Nanobody variants against a Companilactobacillus bacteriocin immunity protein

The target was a bacteriocin immunity protein from Companilactobacillus.

Target sequence: MKYNQQQKMLKLLIEFQQNLLLNSNNETNQQIVELLNNGILKLSKEKCQGLAFDNLVHDLVQQISLKIANGNVSFNTETRKAWSTIVNMKKGPSDNSLAYTLLNLFHR

Starting nanobody, numbered sequentially along the chain: EVQLLESGGGEVQPGGSLRLSCAASGFTFSDYWMSWYRQAPGKQREWVSTISSTGITAYAESVKGRFTISRDNAKNTLYLQMSSLRAEDTAVYYCAKQVVYRKGGRSGVKLYWGQGTLVTVKP

Here is the predicted structure of the unmutated complex.
């Protein structure tokens, strides 16, 4: 991601976390808040740019997706919108390109 | 003791502007993420805006382009500049301190609240 897209991703992750904090009684939501807290701190460091940023976002999104799949989440409308936007932004405009597919294989 | 004291609320006409302040004491203000939340009568409290310790800002969709969060670390004060106010912005606005804690080797996040300041947008 370019710097402007990285700042947009950080803002979306903060928005997602803040909406989850209002619904923190759910244990799975609390686990996701913990993942977000640690992830946002790492992503916010000035050294975290380019591929390092993209790898951390990929890992964070994957861990949260596993919590959603394996647990009972309680997402309100704003929380679901923020998560969907994060997932779609991670895919990028050219998700079906061969270059994007090869990049994903290297990150596994 | 952590203290958060909101001020600047009041009555305003639609399209008007207000600037909310939150005076903070009892902690190193510059180290913490700070947020604004609001609660309309009979509604759930909702997130409005957050500013990180490094100055990264985020906004709820309903206030983007109309509200601006800022902080003055020298004065231990959080601000919310509200413009183009609408009737649906009527609420008690709360300043919140976001605290990261560790328990049993895991981290968690907790919010500490002020008492709130009432903003009323008259029709």
């Amino acid at each position: 991601m370019k710097y402007n897209q990285q700042q947009k991703m950080l803002k979306l992750l903060i928005e997602f976390q803040q909406n989850l904090l209002l619904n923190s009684n759910n244990e799975t939501n609390q686990q996701i808040v913990e993942l977000l807290n640690n992830g946002i701190l790492k992503l916010s460091k000035e050294k975290c740019q380019g591929l390092a940023f993209d790898n951390l976002v990929h890992d964070l999104v994957q861990q949260i997706s596993l919590k959603i799949a394996n647990g009972n989440v309680s997402f309100n409308t704003e929380t679901r919108k923020a998560w969907s936007t994060i997932v779609n932004m991670k895919k990028g405009p050219s998700d079906n390109s061969l270059a994007y597919t090869l990049l994903n294989l290297f990150h596994r | 003791e952590v203290q958060l004291l909101e001020s600047g609320g009041g009555e305003v006409q639609p399209g008007g502007s207000l600037r909310l302040s939150c005076a903070a004491s009892g902690f190193t203000f510059s180290d913490y993420w700070m947020s604004w939340y609001r609660q309309a009568p009979g509604k759930q409290r909702e997130w409005v805006s957050t500013i990180s310790s490094t100055g990264i800002t985020a906004y709820a969709e309903s206030v983007k382009g109309r509200f601006t969060i800022s902080r003055d670390n020298a004065k231990n004060t959080l601000y919310l500049q509200m413009s183009s106010l609408r009737a649906e912005d009527t609420a008690v606005y709360y300043c919140a301190k976001q605290v990261v804690y560790r328990k049993g080797g895991r981290s968690g996040v907790k919010l500490y609240w002020g008492q709130g300041t009432l903003v009323t947008v008259k029709p």

All structures and binding effects described here were computed, and none was measured.

The first candidate carried S35->R in the binder's CDR1, where serine had hydrogen-bonded to target Q18. Computed binding went down sharply. The nanobody could no longer be placed reliably on the target, probably because the long, charged arginine did not fit beside Q18. The edit was dropped.

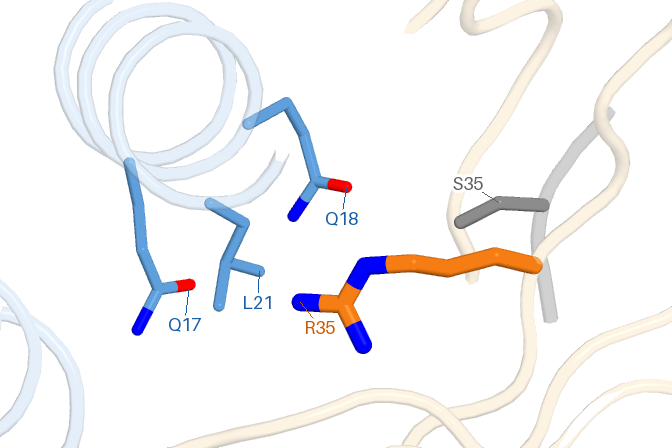
S35->R with target Q17, Q18 and L21, showing the old side chain in gray, the new one in orange and target residues in blue. Throughout, dashed lines are the polar contacts of just the one model drawn; a bond that most other predictions lack is treated as absent in the text.

G108->H changed a CDR3 glycine that had only grazed target E34. The candidate ranked level with the start, which was retained. Histidine brushed target Q30, and nearby contacts shifted: binder R106 gained a salt bridge to target E27, while binder Y37 and S107 lost hydrogen bonds to target Q18 and N38. Gains and losses may have cancelled.

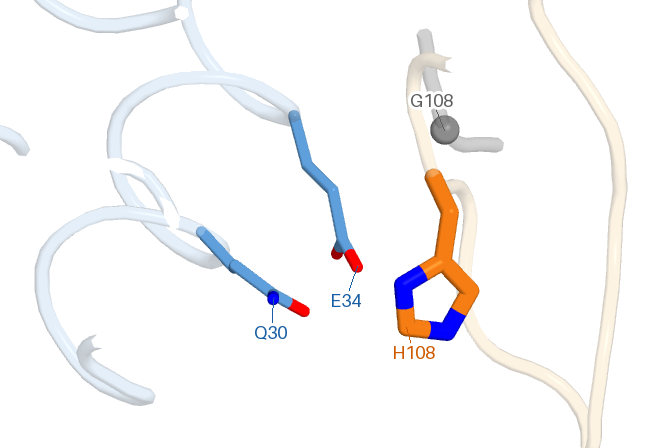
G108->H with target Q30 and E34.

In CDR1, W33->F replaced a tryptophan that had rested against target I14 and I40. The modelled interface improved, and this became the best design so far. Phenylalanine lay against target I40 and L41, binder Q98 gained a hydrogen bond to target N37, and binder R106 moved its salt bridge from target E34 to E27. The smaller, wholly nonpolar ring may have settled more easily into this aliphatic patch.

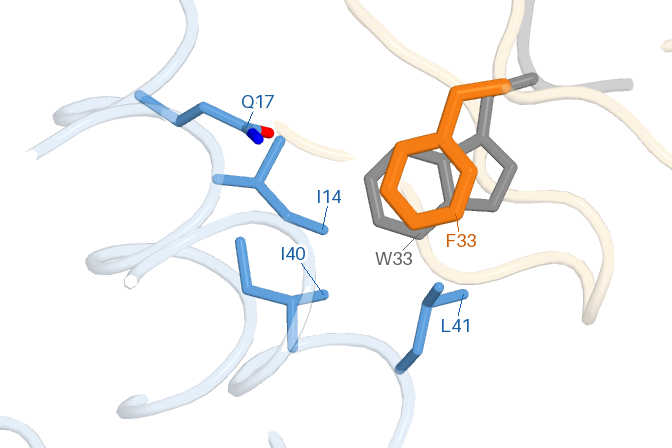
W33->F with target I14, Q17, I40 and L41.

With F33 in place, Y59->H altered a CDR2 tyrosine in marginal contact with target E15. Predicted binding hardly moved, and tyrosine stayed. Histidine was just as peripheral, which suggested that neither ring contributed much.

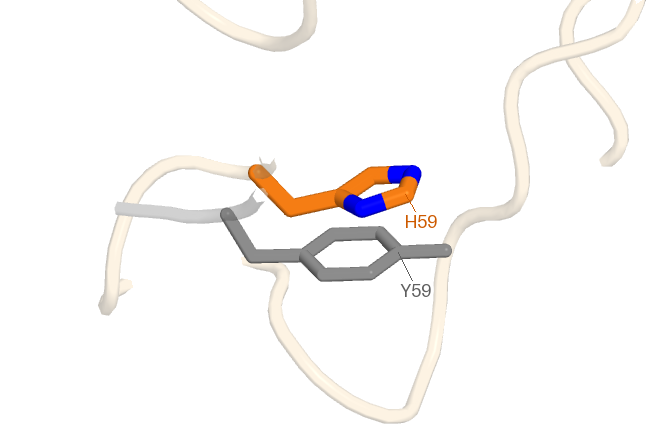
Y59->H, with no target residue near enough to draw.

T50->N replaced a CDR2 threonine that had packed against target I14 and Q18 and hydrogen-bonded to the latter. This candidate ranked lower and was set aside. The nanobody took a different pose, with asparagine only skimming target L21, V33 and N37. Threonine's compact, branched shape probably helped hold the original arrangement.

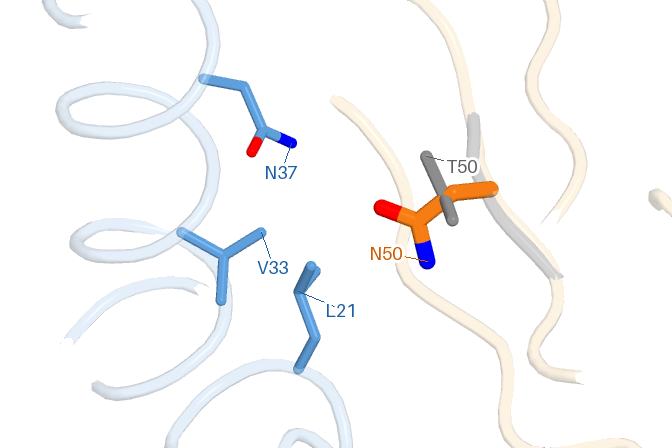
T50->N with target L21, V33 and N37, the old binder laid onto the new pose.

R106->E reversed the charge of the CDR3 arginine paired with target E27. The variant was predicted to bind more weakly, so arginine remained. Glutamate found no lasting partner and may have been repelled by the acidic surface around target E27 and E34.

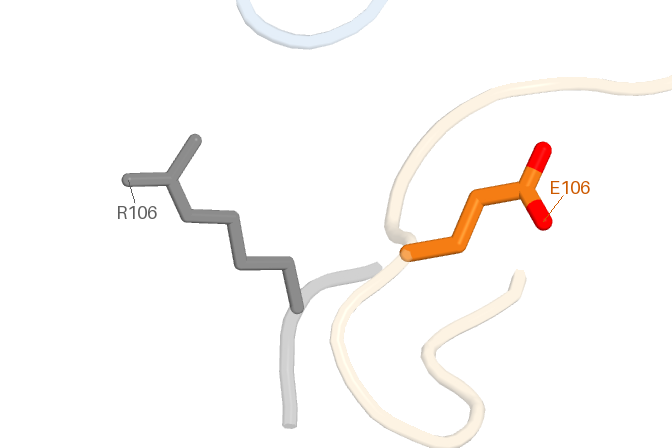
R106->E, the old binder laid onto the new pose, with no target residue close enough to draw.

Next came I56->L in CDR2, where isoleucine had touched target L10 and I14. It came out ahead in the prediction and joined F33 in the best design so far. Leucine packed against target L10 and K11, although binder F33 lost contact with target L41. Branching farther from the backbone may have suited the surface formed by L10 and the aliphatic stem of K11.

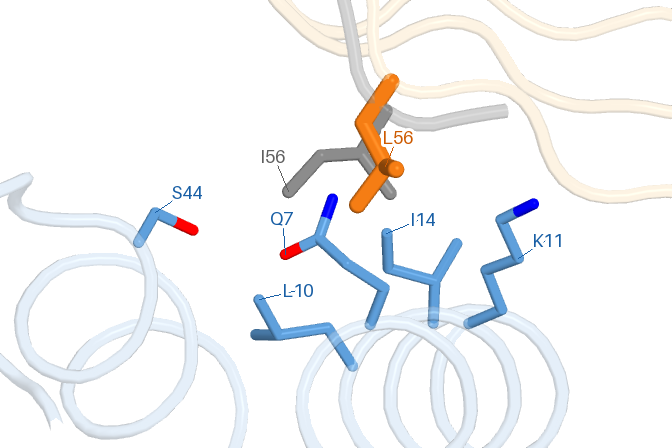
I56->L with target Q7, L10, K11, I14 and S44.

S35->H returned to the CDR1 serine that hydrogen-bonded to target Q18. Computed binding was essentially unchanged, and the edit was not kept. Histidine preserved that bond and added packing against Q18, while binder Q98 lost its hydrogen bond to target Q17. The site apparently had room for a compact polar ring, though not for arginine.

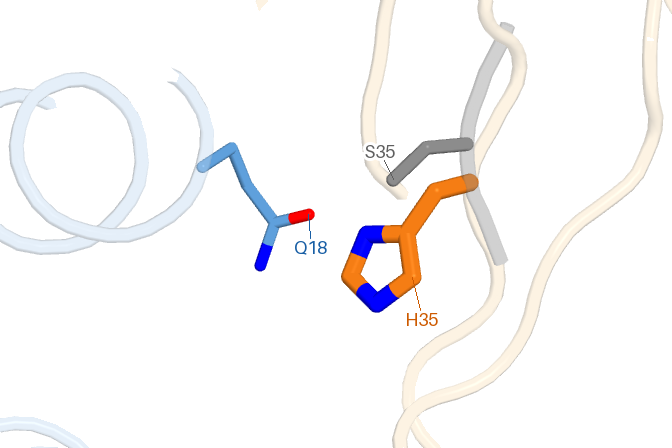
S35->H with target Q18.

A58->Q lengthened a CDR2 alanine that had sat against target K11 and I14. The modelled interface deteriorated severely, and alanine was retained. No dependable binding arrangement emerged. The methyl group probably filled a tight space against the target helix that could not take glutamine.

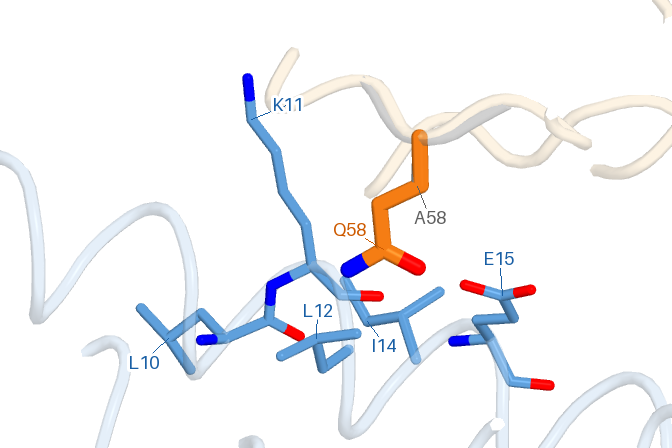
A58->Q laid onto the earlier design's pose, with target L10, K11, L12, I14 and E15.

In CDR3, Q98->R replaced a glutamine that had hydrogen-bonded to target Q17 and N37 and leaned on L21. The candidate ranked far lower and was discarded. Its position on the target was uncertain, so there were no new contacts to interpret. Burying a positive charge beside target L21 was a plausible cost.

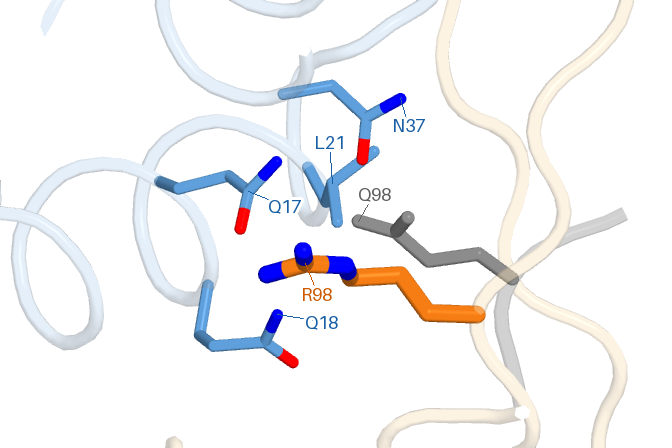
Q98->R laid onto the earlier design's pose, with target Q17, Q18, L21 and N37.

T50->S removed a methyl group from the CDR2 threonine lying against target I14 and Q18. Computed binding fell steeply, and threonine stayed. Serine scarcely reached either residue, and binder F33 lost its packing against target I40. Together with the asparagine result, this suggested that polarity was not enough and that the methyl group supplied important packing.

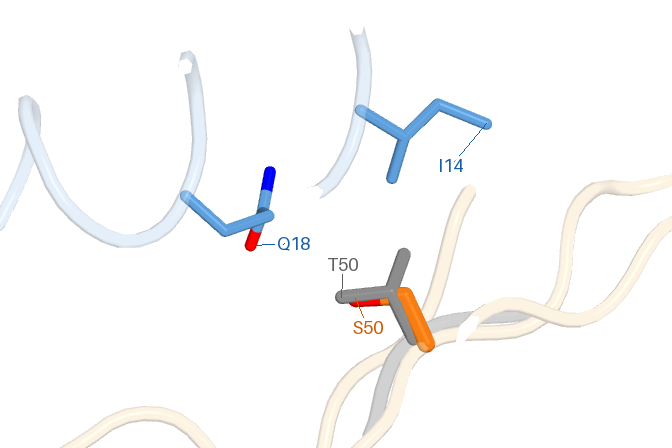
T50->S with target I14 and Q18.

L111->M exchanged the CDR3 leucine that rested on target L21. The variant came out behind in the prediction and was dropped. Methionine still met L21, and binder V100 gained packing, but binder Q98 lost its hydrogen bonds to target Q17 and N37, as did the binder V109 backbone to target Q30. The flexible, unbranched side chain may have let the loop shift.

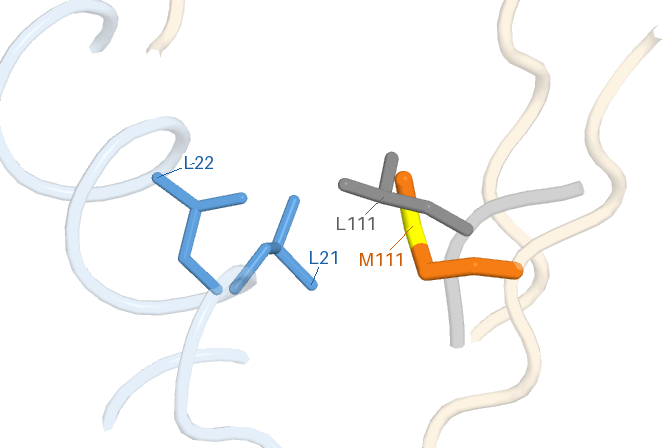
L111->M with target L21 and L22.

T57->S trimmed a CDR2 threonine that only brushed target K11. The ranking held steady, leaving the best design so far unchanged. Serine made the same faint contact, so this methyl group seemed dispensable.

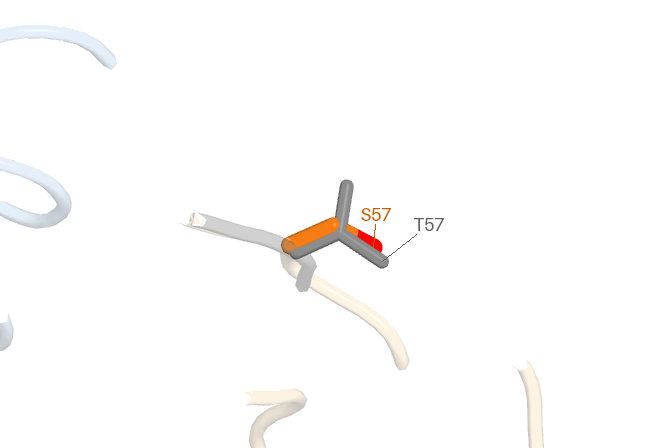
T57->S, with no target residue within drawing range.

T57->Q put a longer side chain at the same position, on the fringe of target K11. The prediction again showed no real difference, and threonine was kept. Glutamine engaged K11 no further, consistent with a side chain pointing mostly away from the interface.

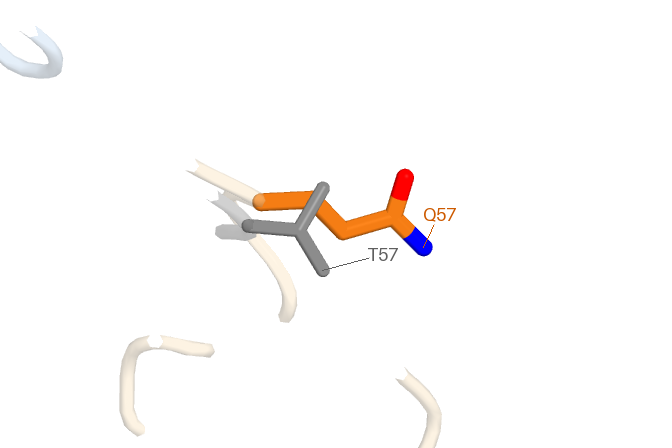
T57->Q, with no target residue near enough to show.

R106->Q neutralized the CDR3 arginine, which in the best design so far made only glancing contact with target E27. The candidate was predicted to bind about equally well and was not carried forward. Glutamine had no persistent target contact. Since losing the positive charge was tolerated here, the earlier glutamate penalty more likely reflected the added negative charge.

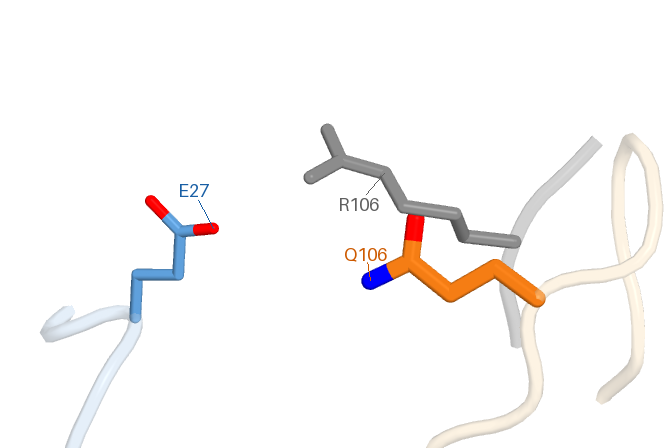
R106->Q with target E27.

A58->K placed lysine where the CDR2 alanine met target K11 and I14. Computed binding dropped heavily, and the edit was rejected. As with glutamine, no trustworthy pose was found. Crowding was the likely shared cause, perhaps compounded by repulsion from target K11.

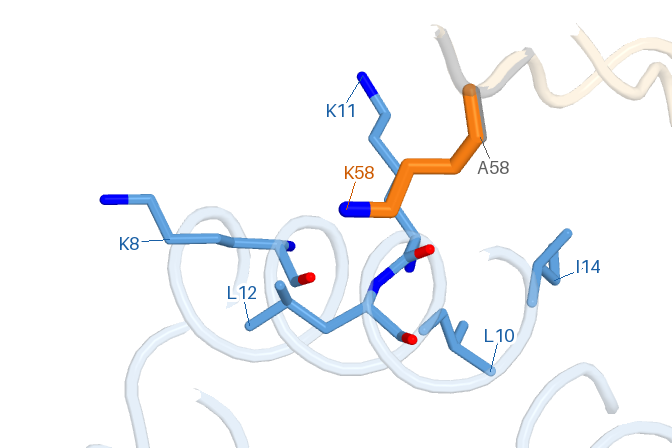
A58->K laid onto the earlier design's pose, with target K8, L10, K11, L12 and I14.

Q98->F put an aromatic ring in place of the CDR3 glutamine that bonded to target Q17 and N37 and touched L21. This candidate was predicted to bind more tightly and became the best design so far. Phenylalanine packed against target Q17 and L21. Binder V100 gained contact with target E34 and N37, and binder L56 with target I14, while binder V109 left L21. Covering this partly nonpolar surface apparently outweighed the lost hydrogen bonds, and suggested that arginine had suffered from its charge or shape more than its bulk.

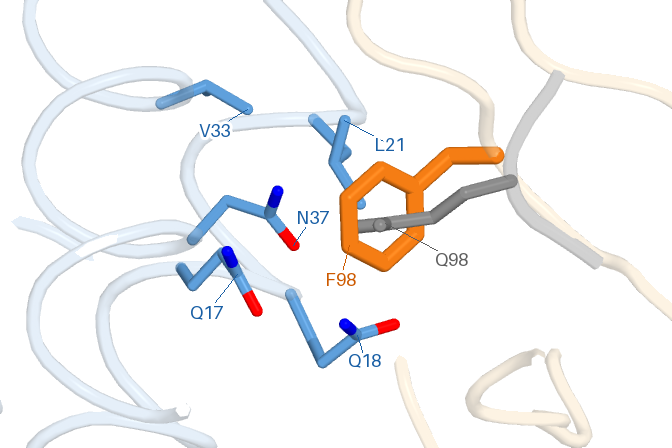
Q98->F with target Q17, Q18, L21, V33 and N37.

T54->G removed a CDR2 side chain that had no consistent contact with the target. The modelled interface was neither better nor worse, and threonine remained. Glycine made no stable contact either, as expected for a position outside the binding surface.

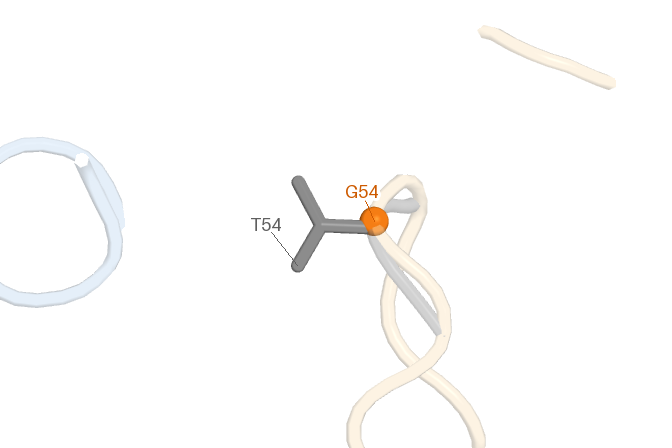
T54->G, with no target residue close enough to appear.

The best design overall combined W33->F, I56->L and Q98->F. It ranked far higher than the start, and its interface was predicted with confidence.

Final sequence: EVQLLESGGGEVQPGGSLRLSCAASGFTFSDYFMSWYRQAPGKQREWVSTISSTGLTAYAESVKGRFTISRDNAKNTLYLQMSSLRAEDTAVYYCAKFVVYRKGGRSGVKLYWGQGTLVTVKP

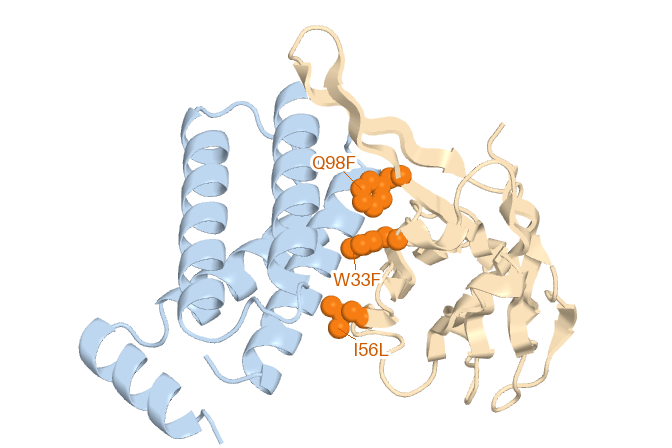
The final complex, with the target in pale blue, the binder in pale orange and the side chains that differ from the start as orange spheres.

The predictions favored a binder that covered the nonpolar patches of the target's helices with closely fitting side chains. Phenylalanine suited binder position 33, against target I14 and I40, and position 98, against target Q17 and L21. Leucine was preferred to isoleucine at binder position 56, over target L10, K11 and I14, and to methionine at 111, beside target L21. Close to target I14, the binder did best with a small alanine at 58 and a branched threonine at 50.

Target Q18 was the polar center of the modelled interface, hydrogen-bonded by binder S35, Y37 and T50, with histidine also tolerated at 35. In the binder framework, W47 lay against target E15 and Q18, and Y37, R45 and W113 surrounded target L22, though no edit tested these residues. Binder R102 and R106 formed salt bridges with target E34 and E27, respectively, but neutral glutamine had served about as well at 106. The edits tried at binder positions 54, 57, 59 and 108 made little difference.

In the binder, the predictions disfavored arginine at 35 or 98, long side chains at 58, serine or asparagine at 50, and a negative charge at 106 facing the target's acidic patch.